The target is a YkgJ family cysteine cluster protein from Leptospira.

Target sequence: MDLKKIIDKVTGTPVASWLVPLINAYLTHDERTEQDLKKIVNKTGRKIACRPGCTACCKNQSIILSAFEIAGISYYICEILDKEMQNRIVDKLERYTSETMECPFLIDERCSVYPLRPLVCRTFHVLDKECTIQEDVSITRPNDIALPSEETAAHVAFEFLNIPQFGIRTLSQKKKEFKNGIMMKIMSPMHELNWSHLIENIKRFSSNQNS

Starting binder sequence: SKEEEIKKLMKKGEELMEEFEKVKSKKKKRKLVEQMEQVSQEIIIKSGANLNPEQKNLLAQMAYHELRV

Co-folded model of the target and the binder:
């Protein structure tokens, strides 16, 4: 389901208060990153190697995310995915440890939560050559990394900080917190998080299909 | 201390989620969700947004309960 349809679905409900700002941050990221990458391609003549269906980043235990990105993923799993997919994700989450390299949301070589995937999964791009399994391109090929501009990062943060739980109300406050590194402060590696509560919630939804 | 205050807020958040599962009234559920949002904001402010993994998971869960109203 595309992001704008999710906004339409939740508009007028309490969840919209945090989910709409989160989705607006994702939309802002995707639009501006597309433009930034086109500029890099035009200036360098190089090609974006990343493509839909590439799973290299999903297999190297490098994903970081915030509480609200987790909440967005929880929404997608519980409200959009069917029971079979929910059960498969639960099985992977129950087996997920600090040694697991594969993202628990990777199902059948596809991201099962692709529309609401975290910012980090939207940001990283490589030029010319696809990543190999568990390659850290920042070490092996740092000049092949294509990133969105700092201006894009700032605009994404300004949308993200509209989430009311931050208690940030003005552009001046957003700029101050962005410069102080709030976007990195709120992120944790997936393997450091406790997924037991998400597992319990998915099981509750899967059992009760009538909620 | 701030750490003790955050610990009390974490426990309050858990209690709000437990009460949410017991009540059937949509009006009461909305009120609990508003309280969860307030608790989440207090935790973020008192921590300076520098949350540990347990705190991040609780915030995600409280935000998710808004879907169930």
């Amino acid at each position: 389901m595309d992001l704008k349809k999710i906004i339409d679905k939740v508009t007028g409900t309490p969840v919209a208060s945090w989910l709409v700002p989160l989705i607006n941050a994702y939309l802002t990221h995707d639009e501006r990153t597309e433009q930034d990458l086109k500029k890099i391609v035009n200036k360098t003549g190089r090609k974006i190697a990343c493509r839909p269906g590439c799973t290299a980043c999903c297999k190297n235990q490098s994903i970081i995310l915030s509480a609200f990105e987790i909440a967005g993923i929880s929404y997608y799993i519980c409200e959009i995915l069917d029971k079979e997919m929910q059960n498969r994700i639960v099985d992977k989450l129950e087996r997920y440890t600090s040694e697991t390299m594969e993202c628990p949301f990777l199902i059948d070589e596809r991201c099962s939560v692709y529309p609401l995937r975290p910012l980090v999964c939207r940001t990283f791009h490589v030029l010319d050559k696809e990543c190999t399994i568990q390659e850290d391109v920042s070490i092996t090929r740092p000049n092949d990394i294509a990133l969105p501009s700092e201006e894009t990062a700032a605009h994404v943060a300004f949308e993200f900080l509209n989430i009311p739980q931050f208690g940030i109300r003005t552009l001046s406050q957003k700029k101050k917190e962005f410069k102080n590194g709030i976007m990195m402060k709120i992120m944790s590696p997936m393997h450091e998080l406790n997924w037991s509560h998400l597992i319990e919630n998915i099981k509750r939804f899967s059992s009760n299909q009538n909620s | 201390s701030k750490e003790e205050e955050i610990k009390k807020l974490m426990k309050k958040g858990e209690e709000l989620m437990e009460e949410f599962e017991k009540v059937k009234s949509k009006k009461k559920k909305r009120k609990l969700v508003e309280q969860m949002e307030q608790v989440s904001q207090e935790i973020i402010i008192k921590s300076g947004a520098n949350l540990n993994p347990e705190q991040k998971n609780l915030l995600a869960q409280m935000a998710y309960h808004e879907l169930r109203v």

All structures and effects described here are computed predictions of the binding interface, not measurements.

## Pro53 to leucine

What does P53L do in the binder's third helix? Predicted affinity stays about level. Proline rests against the target's Glu192, and leucine adds Leu193, while binder Lys56 and Val69 lose some packing. These changes may cancel, and the starting sequence remains the working design.

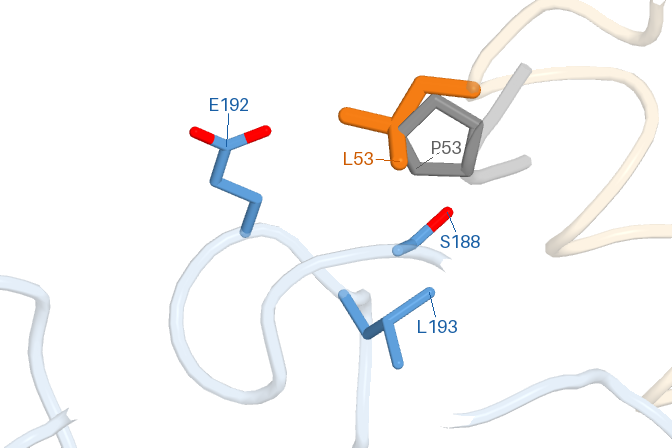
P53L near target Ser188, Glu192 and Leu193, with the old side chain gray, the new one orange and target residues blue. Only one of the repeated predictions is pictured each time, with dashes for its possible hydrogen bonds; a bond that most other predictions lack is treated as absent in the text.

## Tyr64 to alanine

How does Y64A, further along that helix, fare? Computed binding goes up sharply. Tyrosine lies against the target's Ser74, whereas alanine only grazes Ala71, Ser74 and Asn201. The ring may be too bulky for the helix to settle comfortably. This candidate becomes the working design.

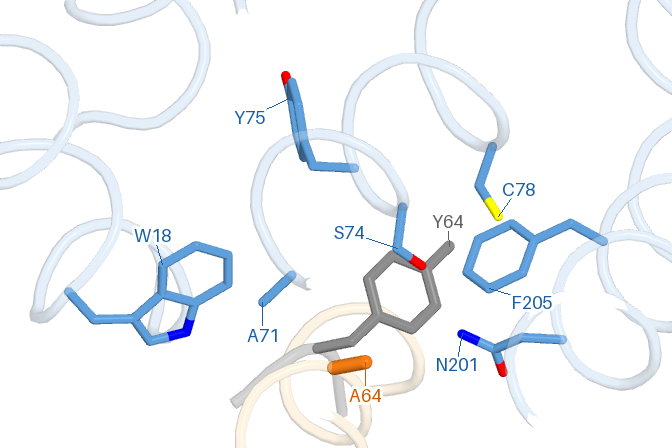
Y64A with target Trp18, Ala71, Ser74, Tyr75, Asn201 and Phe205.

## Ala49 to glycine

What follows from A49G, in the loop before the third helix? The result is a large predicted loss. Alanine's methyl group meets the target's Ile182, but glycine merely brushes Lys185 and Ile186. Binder Leu67 and Arg68 also lose touch with target Phe205, suggesting that a looser loop shifts the helix.

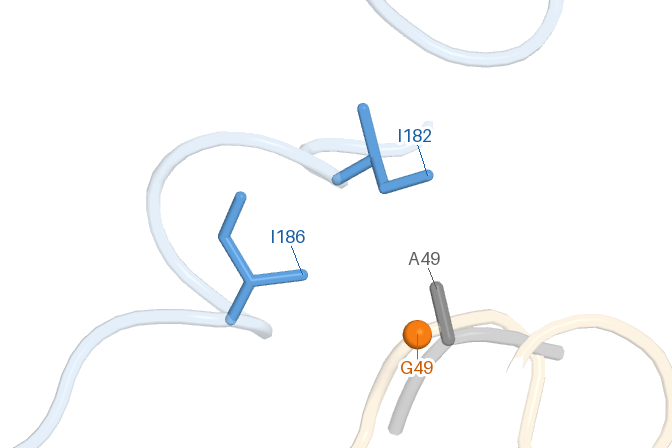
A49G with target Ile182 and Ile186.

## Glu37 to aspartate

And E37D, in the second helix? Predicted affinity falls. Glutamate hydrogen-bonds to the target's Ser17 and leans on Gln165, while aspartate only hydrogen-bonds to Gln165. The charge is unchanged, so reach probably matters.

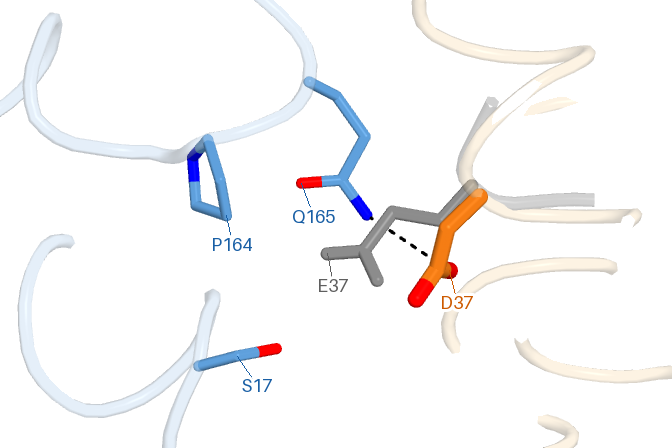
E37D with target Ser17, Pro164 and Gln165.

## Gln61 to glycine

What happens with Q61G, in the third helix? The modelled interface deteriorates markedly. Glutamine both hydrogen-bonds to and packs against the target's His197, which glycine hardly reaches. Glycine may also destabilize the helix.

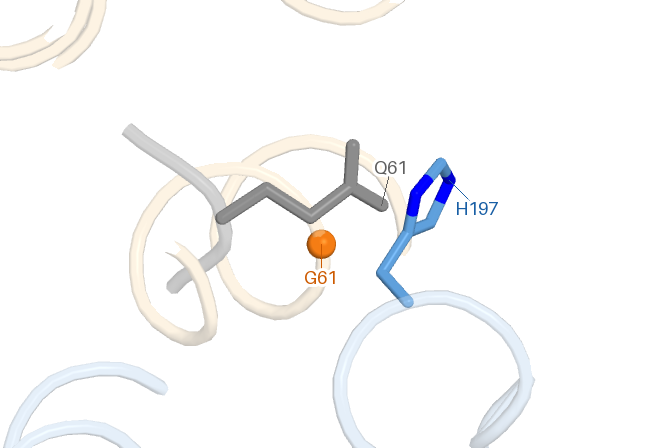
Q61G with target His197.

## Gln41 to lysine

Where does Q41K, in the second helix, lead? It is expected to reduce affinity. Both residues lie against the target's Gln165 and Gly167, but lysine loses glutamine's hydrogen bond to the Pro164 backbone. It also brings a positive charge near target Arg169, which probably repels it.

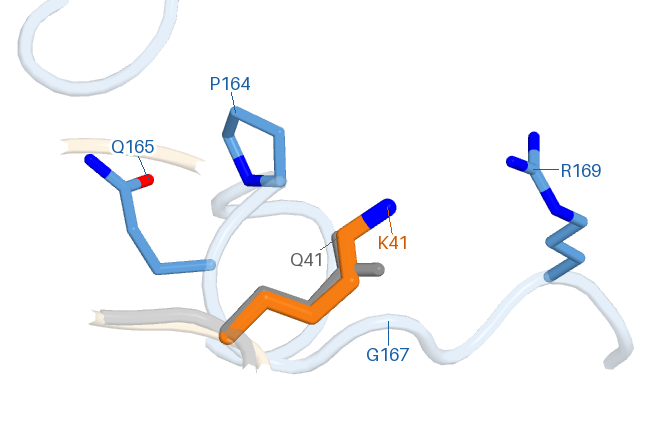
Q41K with target Pro164, Gln165, Gly167 and Arg169.

## Pro53 to serine

What about P53S, at the start of the third helix? Computed binding goes down steeply. Serine replaces proline's packing against target Glu192 with a hydrogen bond to its backbone and touches Leu193, while binder Arg68 loses packing with target Arg204. Since leucine is tolerated, nonpolar bulk seems to matter more here than a hydrogen bond.

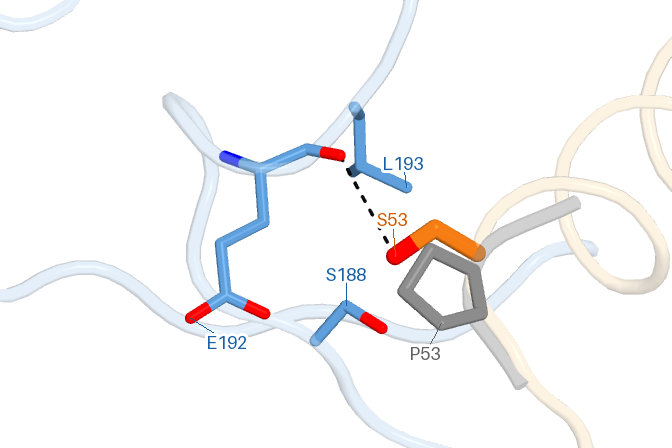
P53S with target Ser188, Glu192 and Leu193.

## Glu37 to alanine

How does the second helix respond to E37A? Predicted affinity falls a long way. Alanine cannot make glutamate's hydrogen bond to target Ser17 and offers little to Gln165, though its actual placement is uncertain. Together with the aspartate candidate, this suggests that the position needs a long polar side chain.

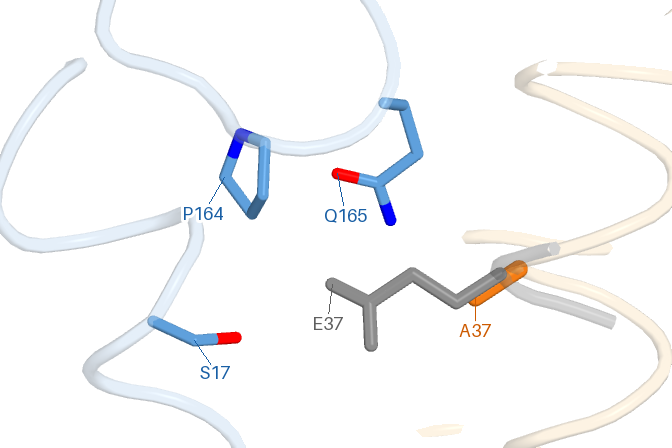
E37A with target Ser17, Pro164 and Gln165.

## Lys56 to asparagine

What comes of K56N, in the third helix? It brings a large predicted gain. Lysine stretches along the target's Ile186, Met187 and Ser188, hydrogen-bonding to Ser188 and the backbones of Lys185 and Met187. Asparagine keeps a bond to Ser188, bonds to the Ile186 backbone and touches Ala67.

Binder Leu51 now forms a backbone-to-backbone hydrogen bond with target Lys185 and packs against Ile186, and binder Pro53 reaches target Ser188. The shorter side chain apparently lets the loop draw closer. The working design now carries Y64A/K56N.

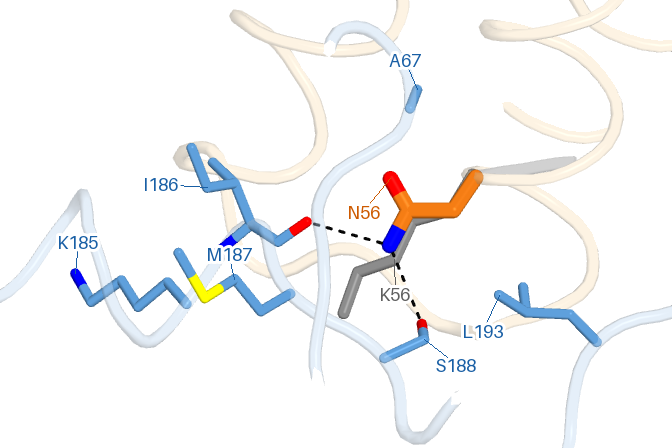
K56N with target Ala67, Lys185, Ile186, Met187, Ser188 and Leu193.

## Ala63 to glycine

What is the effect of A63G, in the third helix? The modelled interface deteriorates. The backbone hydrogen bond to the target's Trp18 survives, but alanine's packing against Trp18 and Phe68 disappears. Even a methyl group seems valuable beside these aromatic rings.

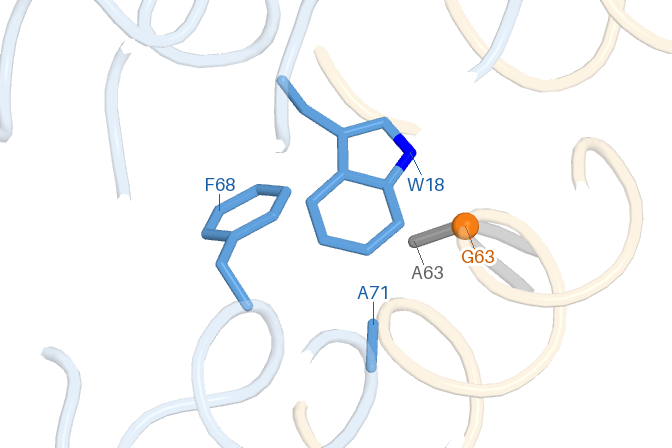
A63G with target Trp18, Phe68 and Ala71.

## Glu66 to asparagine

How does E66N, near that helix's end, compare? Computed binding is essentially unchanged. Glutamate touches the target's Ala16 and hydrogen-bonds to Ser17 and Gln165. Asparagine instead lies against Pro14 and Val15, bonding to the Pro14 backbone. Binder Glu37 loses its bond to target Ser17 but gains packing with Pro164. The new contacts may offset the old, and the working design keeps glutamate.

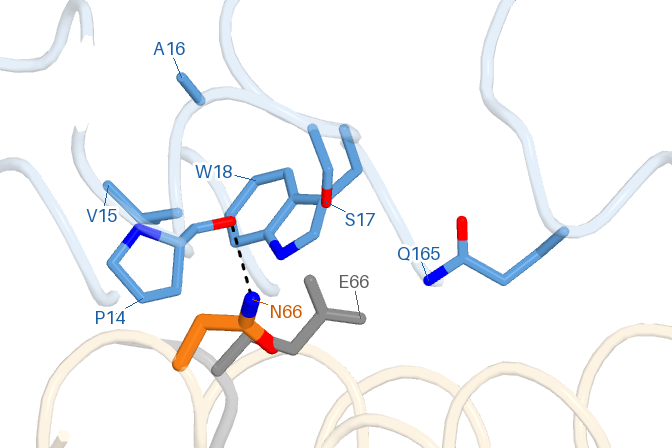
E66N with target Pro14, Val15, Ala16, Ser17, Trp18 and Gln165.

## Gly48 to phenylalanine

What does the connecting loop make of G48F? This substitution is expected to reduce affinity greatly. Glycine only skims the target's Lys185, and phenylalanine cannot be placed reliably. The ring may lack room, or the loop may need a backbone shape that favors glycine.

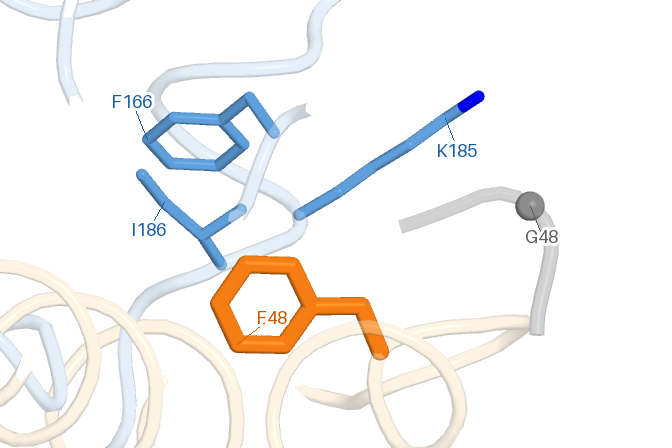
G48F laid onto the working design's pose, with target Phe166, Lys185 and Ile186.

## Ala63 to proline

And A63P, within the third helix? A large predicted loss follows. Proline touches the target's Trp18 and Ala71 but loses alanine's contact with Phe68 and its backbone hydrogen bond to Trp18. Binder Glu37 and Glu66 also lose hydrogen bonds to target Ser17. Proline probably distorts the helix, which could explain why it fares worse than glycine.

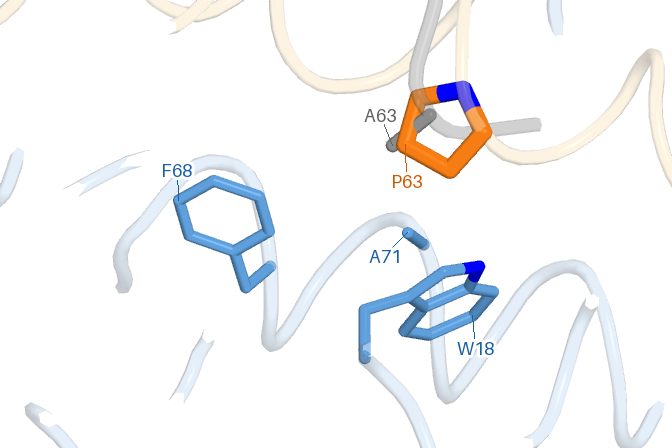
A63P with target Trp18, Phe68 and Ala71.

## Ala60 to lysine

What does A60K do midway along the same helix? Predicted affinity falls sharply. Alanine nestles against the target's Ala67 and Ile70, whereas the lysine candidate has no dependable modelled position. A long, charged side chain probably fits poorly against this nonpolar patch.

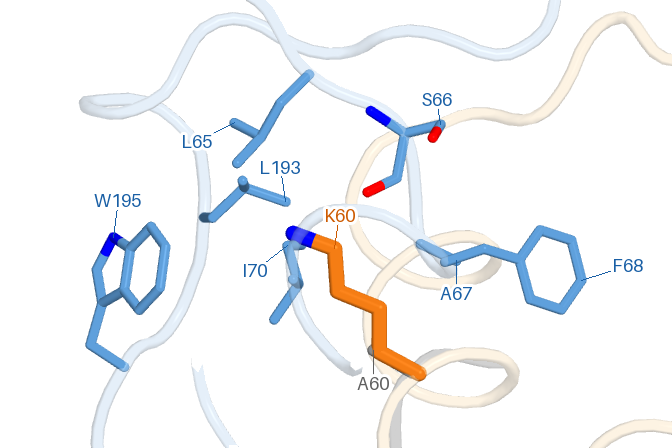
A60K laid onto the working design's pose, with target Ala67, Phe68, Ile70, Leu193 and Trp195.

## Asn56 to tyrosine

How does N56Y, also in the third helix, turn out? Computed binding goes far down. Asparagine touches target Ala67 and hydrogen-bonds to Ser188 and the Ile186 backbone, while tyrosine's contacts remain uncertain. Since lysine also trails asparagine, the site seems to prefer a compact polar residue.

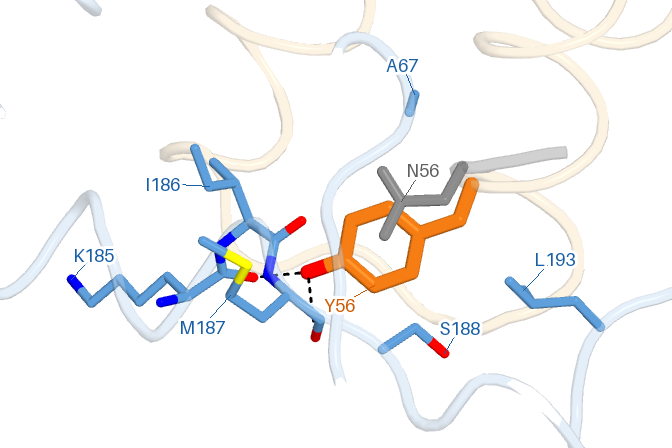
N56Y with target Ala67, Lys185, Ile186, Met187, Ser188 and Leu193.

## What the predictions favor

The best design carries Y64A/K56N, with a confidently modelled interface and a large predicted gain over the start.

Final binder sequence: SKEEEIKKLMKKGEELMEEFEKVKSKKKKRKLVEQMEQVSQEIIIKSGANLNPEQNNLLAQMAAHELRV

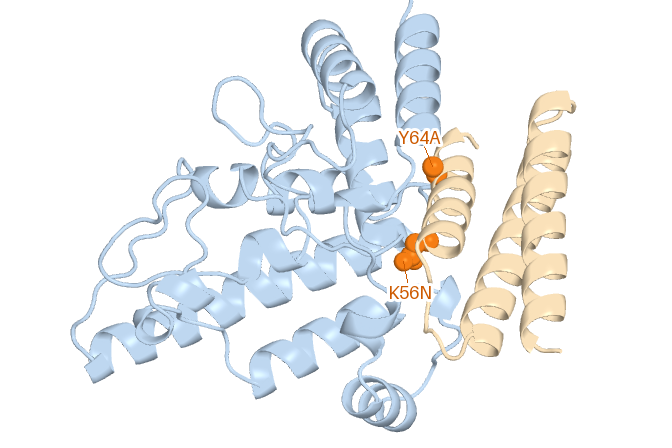
The final complex, with the target pale blue, the binder pale orange and the side chains changed from the start as orange spheres.

The predictions favor small side chains where the binder's third helix meets the target: alanine at 60 against target Ala67 and Ile70, at 63 against Trp18 and Phe68, and at 64 near Ser74. The preceding loop does best with Gly48 and Ala49, and position 53 takes proline or leucine.

Polar positions appear to need the right length and charge. Binder Asn56 suits target Ser188 and the Ile186 backbone, Glu37 reaches Ser17, Gln41 bonds to the Pro164 backbone, and Gln61 engages His197. Position 66 accepts glutamate or asparagine. Binder Ile44, Leu51, Asn57 and Leu67 also contribute contacts, but their preferences are untested.

The predictions argue against bulky residues at binder positions 48, 56, 60 and 64, positive charge at 41, serine at 53, shorter side chains at 37, glycine at 49, 61 or 63, and proline at 63.